The surface our nanobody covers is built from helices, with leucine and aromatic side chains lying among charged ones. It belongs to an RNA polymerase sigma factor 70 region 4 type 2 domain-containing protein. Nothing here rests on binding measurements: every structure and every effect is a prediction.

The target is: MKVLKHIKKYVEGELFNYPIYKEALLQIKENTFLQQSANNLVPATKDKVPHPFLDRSTIRMEASISAIEDVLSILPEKYRRLIELRYFRSYKVGQVVDELDICVRNFFNYRDEAISFFAVRFGLI

The starting nanobody is: QVQLVESGGGLVQAEGSLRLSCLVSGDDFENSIMGWYRQAPGKQREFVARILVNGLARYADSVRGRFTISKDNSKKTLYLQMGSLQPEDTAVYYCRLLGRVDYWGQGTQVTVSS

Predicted starting complex, target first:
């Protein structure tokens, strides 16, 4: 399936942000937990979830992480490893192709095929 | 399933060093935030160090400059190199893997004598 350039750029942005989103959410959850424990008298109101206290940006990050991880769970290994090395570990293209023992043309073909799975899961196509 | 097995704890004199290891079985090692936490008797479990998916390390202020976290993807092992140990570092140290599911190890005792 052919993916439009602006959709591809959006998906790539989310993939590059995945490690950052995971750290941000971990810090929010740990800060909420520690603050609860320190106060030890956290209100028992059922309207307030001591953990997590979610705003709009947190919900968006969780949705992005969940969608990315859903796709990773069904991707063939060659695509999954490419995504992990290129976007999560920030390997340059040359490093990825050396690690996976593929050529540069196959890297871009596999990258574009993998991106289409993410684009579908994100609802962009 | 992911399992975490810590080792390397023990008794050491103040100003001594230890290296903790956490062997991970399962598939989530490379895409997970991993870290070390510790719990002294009668205290809450506290953050010590973590290594992010991209390889960057974070440290608690109390251990910065003394402890170094690292991981070896080929051995699926997380390390904590602890230097300049003090009696207040005495605790059970836990390995954590935050992947698709949050996993904890059983813990390893570190005791620092004065």
């Amino acid at each position: 399936m052919k993916v439009l350039k602006h959709i591809k750029k959006y998906v790539e942005g989310e993939l590059f942000n995945y490690p950052i989103y995971k750290e941000a959410l971990l810090q929010i959850k740990e800060n909420t937990f520690l603050q609860q424990s320190a106060n030890n008298l956290v209100p028992a109101t059922k309207d307030k979830v001591p953990h997590p206290f979610l705003d709009r940006s947190t919900i968006r990050m969780e949705a992005s992480i969940s969608a990315i991880e859903d796709v990773l769970s069904i991707l063939p290994e060659k695509y999954r490893r490419l995504i992990e090395l290129r976007y999560f570990r920030s390997y340059k293209v040359g490093q990825v192709v050396d690690e996976l023992d593929i050529c540069v043309r196959n890297f871009f073909n596999y990258r574009d095929e993998a991106i289409s799975f993410f684009a579908v899961r994100f609802g962009l196509i | 399933q992911v399992q975490l097995v810590e080792s390397g704890g023990g008794l050491v004199q103040a100003e001594g060093s230890l290296r903790l290891s956490c062997l991970v079985s399962g598939d989530d090692f490379e895409n997970s935030i991993m870290g070390w936490y510790r719990q002294a008797p009668g205290k809450q479990r506290e953050f010590v160090a973590r290594i992010l998916v991209n390889g960057l390390a974070r440290y608690a202020d109390s251990v910065r400059g003394r402890f170094t976290i690292s991981k070896d993807n080929s051995k699926k092992t997380l390390y904590l190199q602890m230097g300049s140990l003090q009696p207040e570092d005495t605790a059970v140290y836990y390995c954590r893997l935050l992947g698709r599911v949050d996993y904890w190890g059983q813990g390893t005792q570190v005791t620092v004598s004065s």

Numbering runs sequentially along each chain and follows no antibody scheme. At the outset, binder Ile33, Arg50 and Leu98 gather around target Leu26, while binder Tyr37, Arg50 and Arg96 engage target Glu30. Each trial starts from the best design so far.

## Trial 1: R58H+R100S

We begin with R58H+R100S, which is predicted to impair binding. Beforehand, Arg58 in the binder's CDR2 forms a salt bridge with target Glu23, and Arg100 in CDR3 hydrogen-bonds to the backbone of target Glu69. The variant cannot be placed reliably, and we cannot divide the blame.

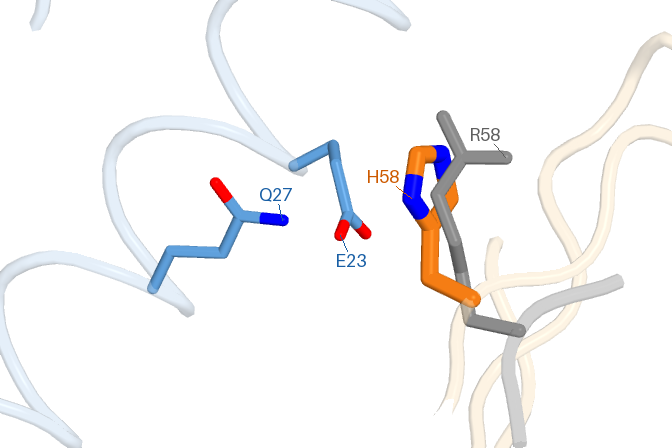
R58H near target Glu23 and Gln27, with the old side chain gray, the new one orange and target residues blue. Dashes in these pictures mark polar contacts in a single prediction; only those that persist from model to model count as bonds in the text.

## Trial 2: R58V

R58V is predicted to improve binding, and we keep it. Valine rests against target Glu23 in place of the salt bridge, which suggests that this charge pair is dispensable. Binder Arg100 also loses its hold on target Glu69, so the contacts do not fully explain the gain.

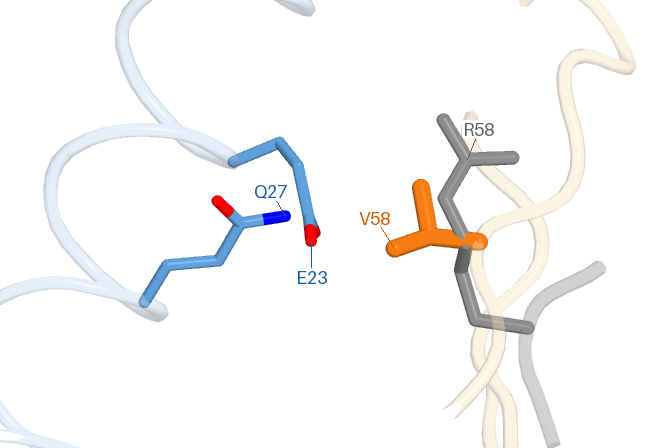
R58V beside target Glu23 and Gln27.

## Trial 3: N54Q

N54Q is predicted to impair binding severely. Asn54 in CDR2 lies against target Arg89. Glutamine carries the same amide one carbon farther out and may fit poorly in this arrangement, although its placement is uncertain.

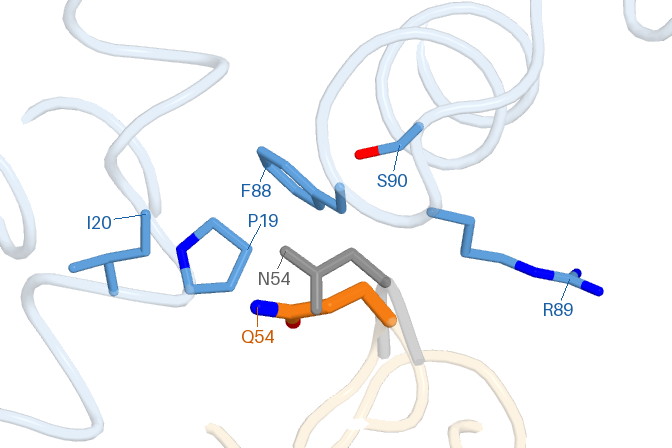
N54Q with target Pro19, Phe88 and Arg89.

## Trial 4: E30S

With E30S, the prediction is impaired binding. The binder's own Glu30, in CDR1, forms a salt bridge with target Arg89, which the short, neutral serine only grazes. Binder Asp28 also ends up near target Glu84, possibly adding repulsion.

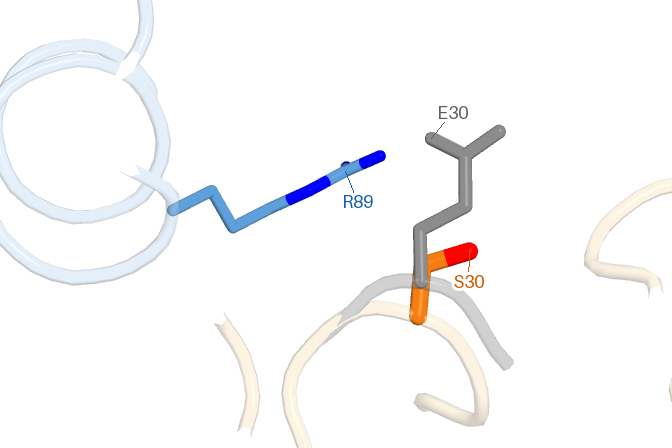
E30S next to target Arg89.

## Trial 5: N54Q+V58K

Together, N54Q+V58K are predicted to impair binding. They lengthen the binder side chains resting on target Arg89 and Glu23, respectively. Lysine could in principle pair with that glutamate, but no dependable structure emerges to support this.

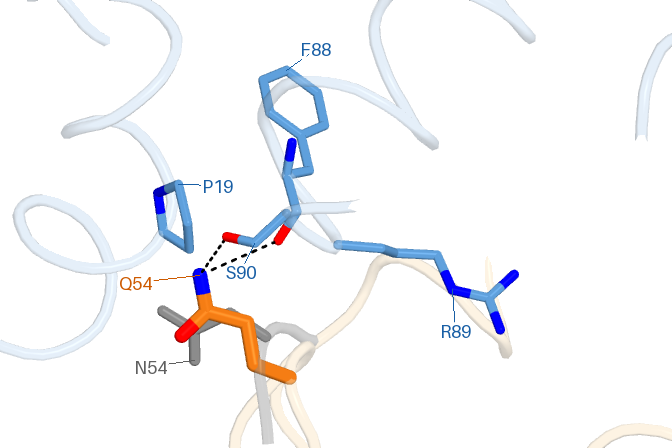
N54Q among target Pro19, Phe88, Arg89 and Ser90.

## Trial 6: N31P

N31P is predicted to impair binding sharply. Binder Asn31 only brushes target Glu84 and Arg89, so little direct contact is at stake. Proline restricts the backbone and may disturb this version of CDR1, though the variant's position is unresolved.

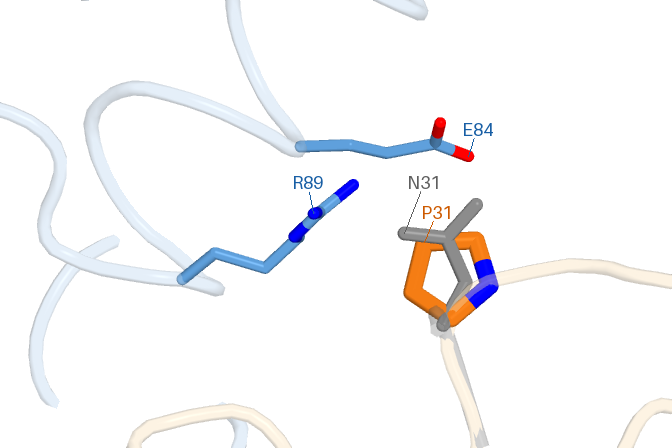
N31P laid onto the earlier design's pose, near target Glu84 and Arg89.

## Trial 7: E30S+N31P

E30S+N31P is predicted to improve binding, although each replacement alone does the opposite. The nanobody shifts, and its Pro31 settles against target Tyr18, Leu72 and Phe88, a hydrophobic patch suited to proline's ring. Binder Ser30 skims target Glu69, and the backbone of binder Gly99 gains a hydrogen bond to target Lys22.

Perhaps giving up the salt bridge to target Arg89 frees the loop to move, which pays only when proline is there to fill the patch. Both replacements carry forward.

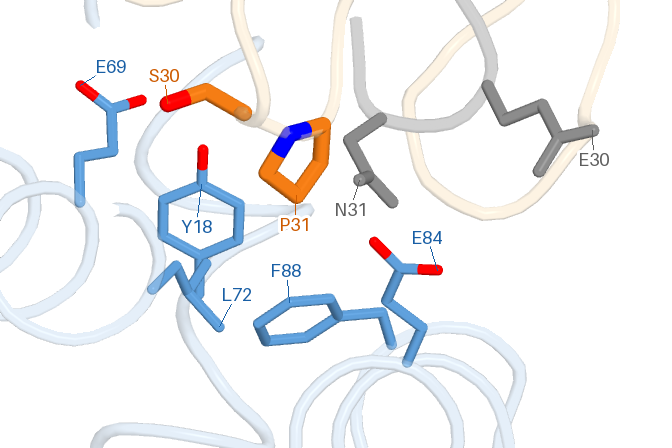
E30S+N31P, with the old binder laid onto the new pose, near target Tyr18, Glu69, Leu72 and Phe88.

## Trial 8: G99Y+R100S

For G99Y+R100S, predicted binding is greatly impaired. In the best design so far, Gly99 bonds to target Lys22, while binder Arg100 forms a salt bridge with target Asp70 and a hydrogen bond with target Ser73. The variant has no trustworthy placement. Tyrosine may crowd the loop, and serine lacks arginine's reach and charge.

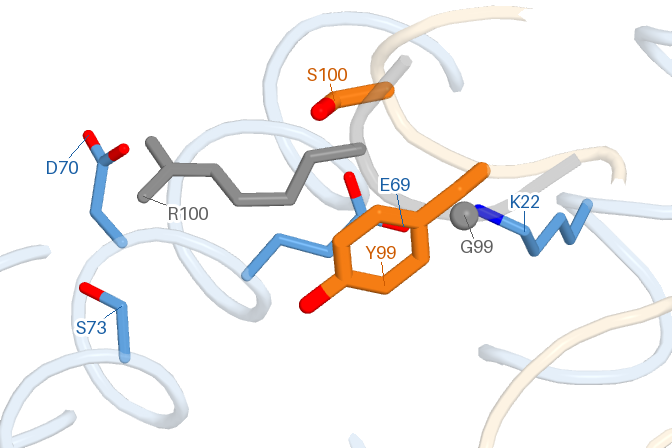
G99Y+R100S superimposed on the earlier pose, with target Lys22, Asp70 and Ser73.

## Trial 9: P31F+R50Y

P31F+R50Y is predicted to impair binding heavily. Binder Arg50 lies across target Leu26 and pairs with target Glu23 and Glu30, salt bridges that tyrosine cannot make. Phenylalanine may also be too large for proline's niche. Without a reliable complex, either explanation remains open.

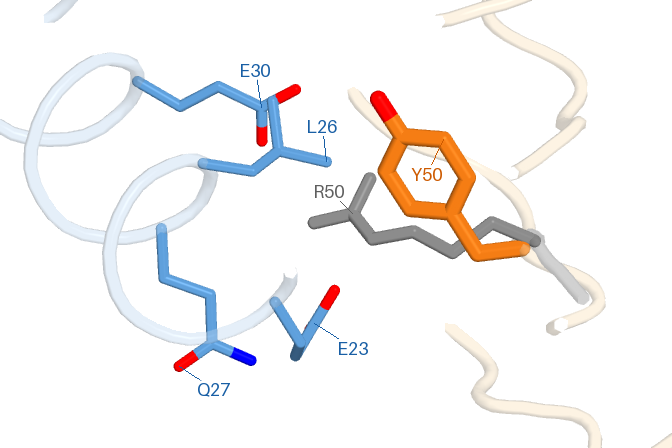
R50Y overlaid on the earlier pose, beside target Glu23, Leu26 and Glu30.

## Trial 10: I33E+R50H

Next comes I33E+R50H, predicted to impair binding strongly. Binder Ile33 nestles against target Lys22, Glu23 and Leu26. The new contacts are uncertain, but adding an acid here while removing arginine's positive charge plausibly suits this acidic stretch poorly.

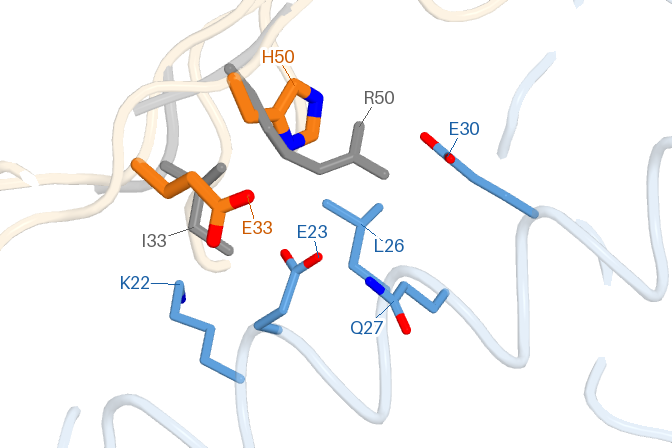
I33E+R50H on the earlier pose, with target Lys22, Glu23, Leu26 and Glu30.

## Trial 11: R50K+L52F

R50K+L52F is predicted to impair binding badly, leaving no settled arrangement. Lysine keeps the charge of binder Arg50 but lacks its broad, hydrogen-bonding tip. Charge alone may be insufficient, or phenylalanine may be too bulky where binder Leu52 meets target Glu23.

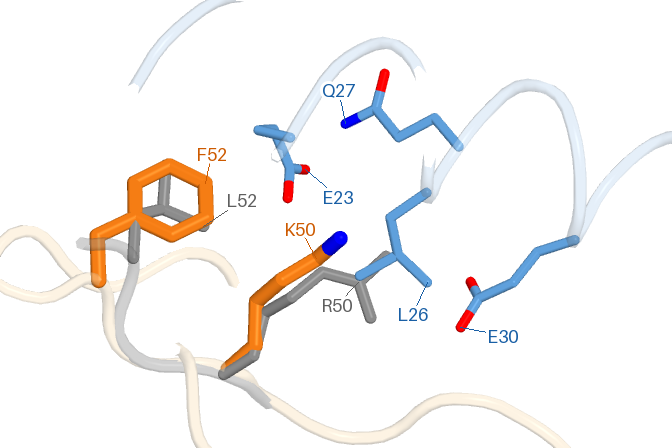
R50K+L52F placed on the earlier pose, near target Glu23, Leu26 and Glu30.

## Trial 12: P31I+V53I

P31I+V53I brings a large predicted impairment of binding. Binder Pro31 and Val53 both touch target Tyr18 and Phe88, and neither isoleucine does: Ile31 meets target Glu69, and Ile53 meets target Pro19 and Lys22. Binder Arg100 also loses its bonds to target Asp70 and Ser73. Shape seems to matter here beyond hydrophobicity.

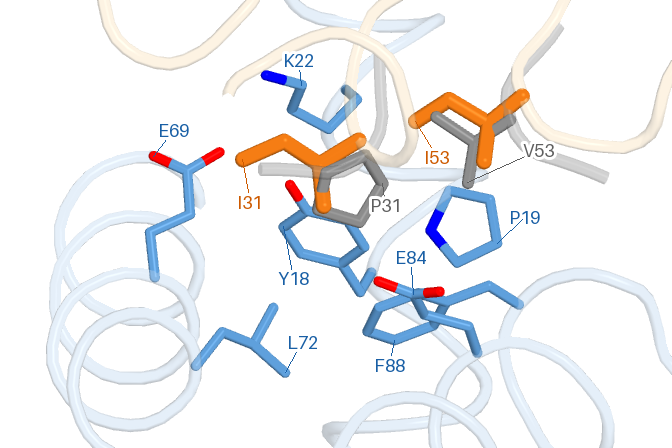
P31I+V53I amid target Tyr18, Pro19, Lys22, Glu69 and Phe88.

## Trial 13: P31R+D102T

P31R+D102T is predicted to impair binding greatly, and the variant cannot be positioned with confidence. Binder Asp102 has no consistent target partner beforehand. The likelier cause, though not isolated, is a long, charged arginine replacing proline at the hydrophobic patch.

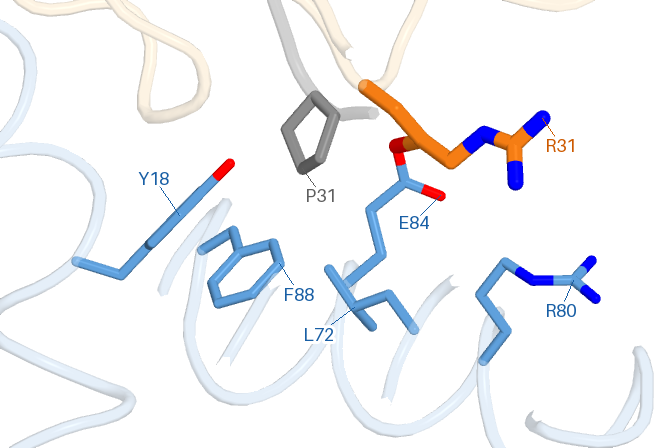
P31R with target Tyr18, Leu72, Arg80, Glu84 and Phe88.

## Trial 14: L98F

L98F is predicted to improve binding and joins the best design so far. Leu98 in CDR3 reaches only target Leu26, whereas phenylalanine spreads across target Lys22, Leu25, Leu26 and Lys29. Covering these leucines and the lysines' hydrocarbon stems apparently outweighs the loss of binder Arg50's salt bridge to target Glu23.

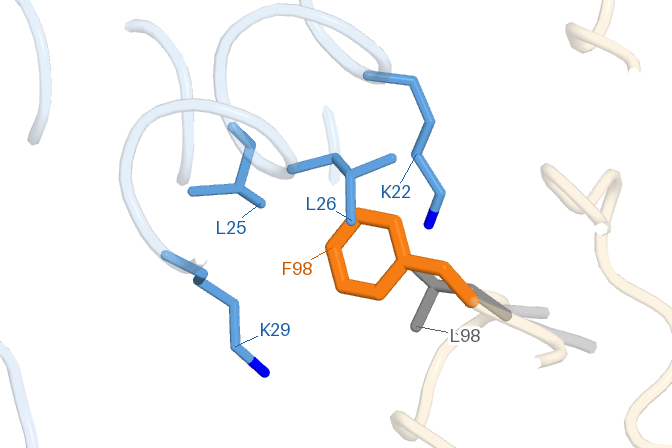
L98F against target Lys22, Leu25, Leu26 and Lys29.

## Trial 15: I33R+R100H

With I33R+R100H, we see severely impaired binding in the prediction, and no clear placement. Arginine may not fit where binder Ile33 meets target Lys22, Glu23 and Leu26. Histidine, shorter and mostly neutral, is unlikely to preserve binder Arg100's salt bridge to target Asp70.

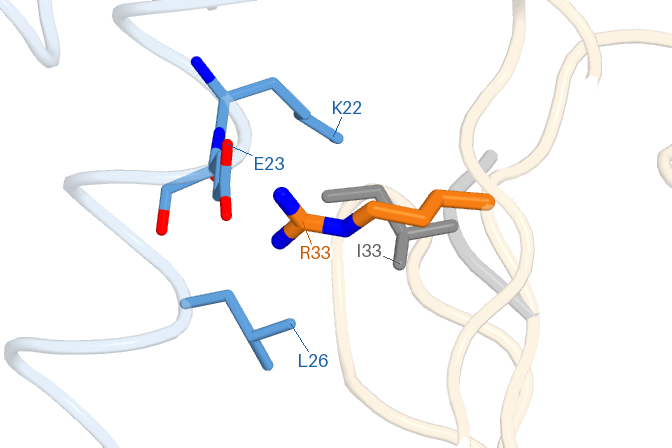
I33R mapped onto the earlier pose, beside target Lys22, Glu23 and Leu26.

## Trial 16: S30T+F98P

S30T+F98P is predicted to impair binding by a wide margin. Binder Pro98 retains only target Leu26 from phenylalanine's footprint, and the neighboring Gly99 loses its bond to target Lys22. Binder Thr30 also lacks the hydrogen bond that serine by now makes to target Glu69, so both loops may contribute.

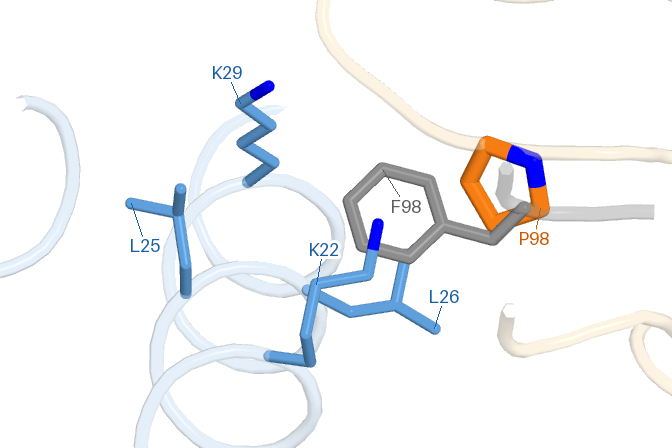
F98P alongside target Lys22, Leu25, Leu26 and Lys29.

## Trial 17: N54Q+V101G

N54Q+V101G is predicted to improve binding, and both replacements stay. Binder position 54 trades a backbone hydrogen bond with target Arg89 for packing against target Pro19. Binder position 101 makes no lasting target contact before or after. Since N54Q fares poorly earlier, the shifted pose may now accommodate it, or glycine may help CDR3 settle. The contacts cannot decide.

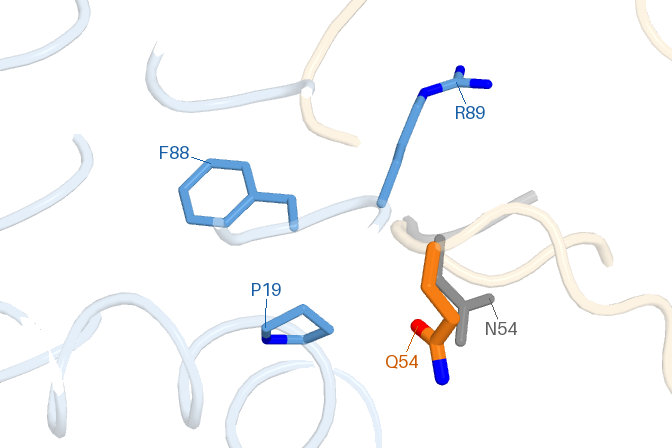
N54Q near target Pro19, Phe88 and Arg89.

## What this target wants

The best design overall carries E30S+N31P+N54Q+R58V+L98F+V101G. It is predicted to bind far better than the start, with a confidently modelled interface.

Its sequence is: QVQLVESGGGLVQAEGSLRLSCLVSGDDFSPSIMGWYRQAPGKQREFVARILVQGLAVYADSVRGRFTISKDNSKKTLYLQMGSLQPEDTAVYYCRLFGRGDYWGQGTQVTVSS

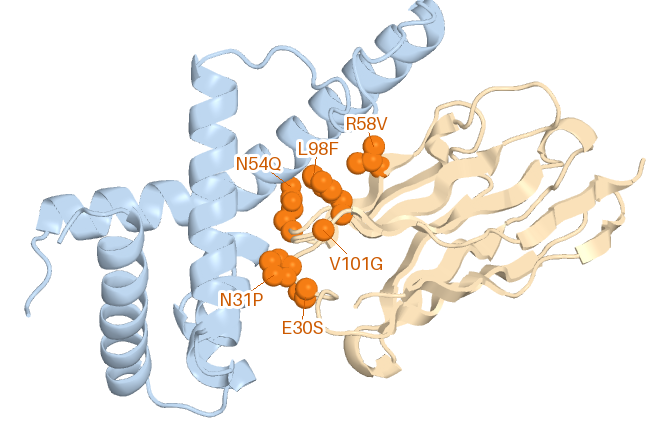
The final complex, with the target pale blue, the binder pale orange and side chains that differ from the start as orange spheres.

The predictions favor close nonpolar fits in two places. Target Tyr18, Leu72 and Phe88 take a compact proline at binder position 31, in partnership with Ser30 and with Val53 alongside. The target helix from Lys22 to Lys29 takes a broad aromatic ring at binder position 98, together with aliphatic Ile33 and Leu52.

Around these, the favored design keeps its polar anchors. Binder Tyr37, Arg50 and Arg96 hold target Glu30, and binder Arg100 reaches target Asp70 and Ser73. The binder's Gly99 backbone bonds to target Lys22, and its Asp102 pairs with target Lys29. Not every salt bridge is needed, since valine outperforms arginine at binder position 58.

The predictions discourage bulk or charge at binder position 31, charge at 33, proline at 98, and replacing Arg50, Gly99 or Arg100, although all these warnings come from paired replacements. They also favor judging neighbors together, because replacements that each impair predicted binding can improve it in combination.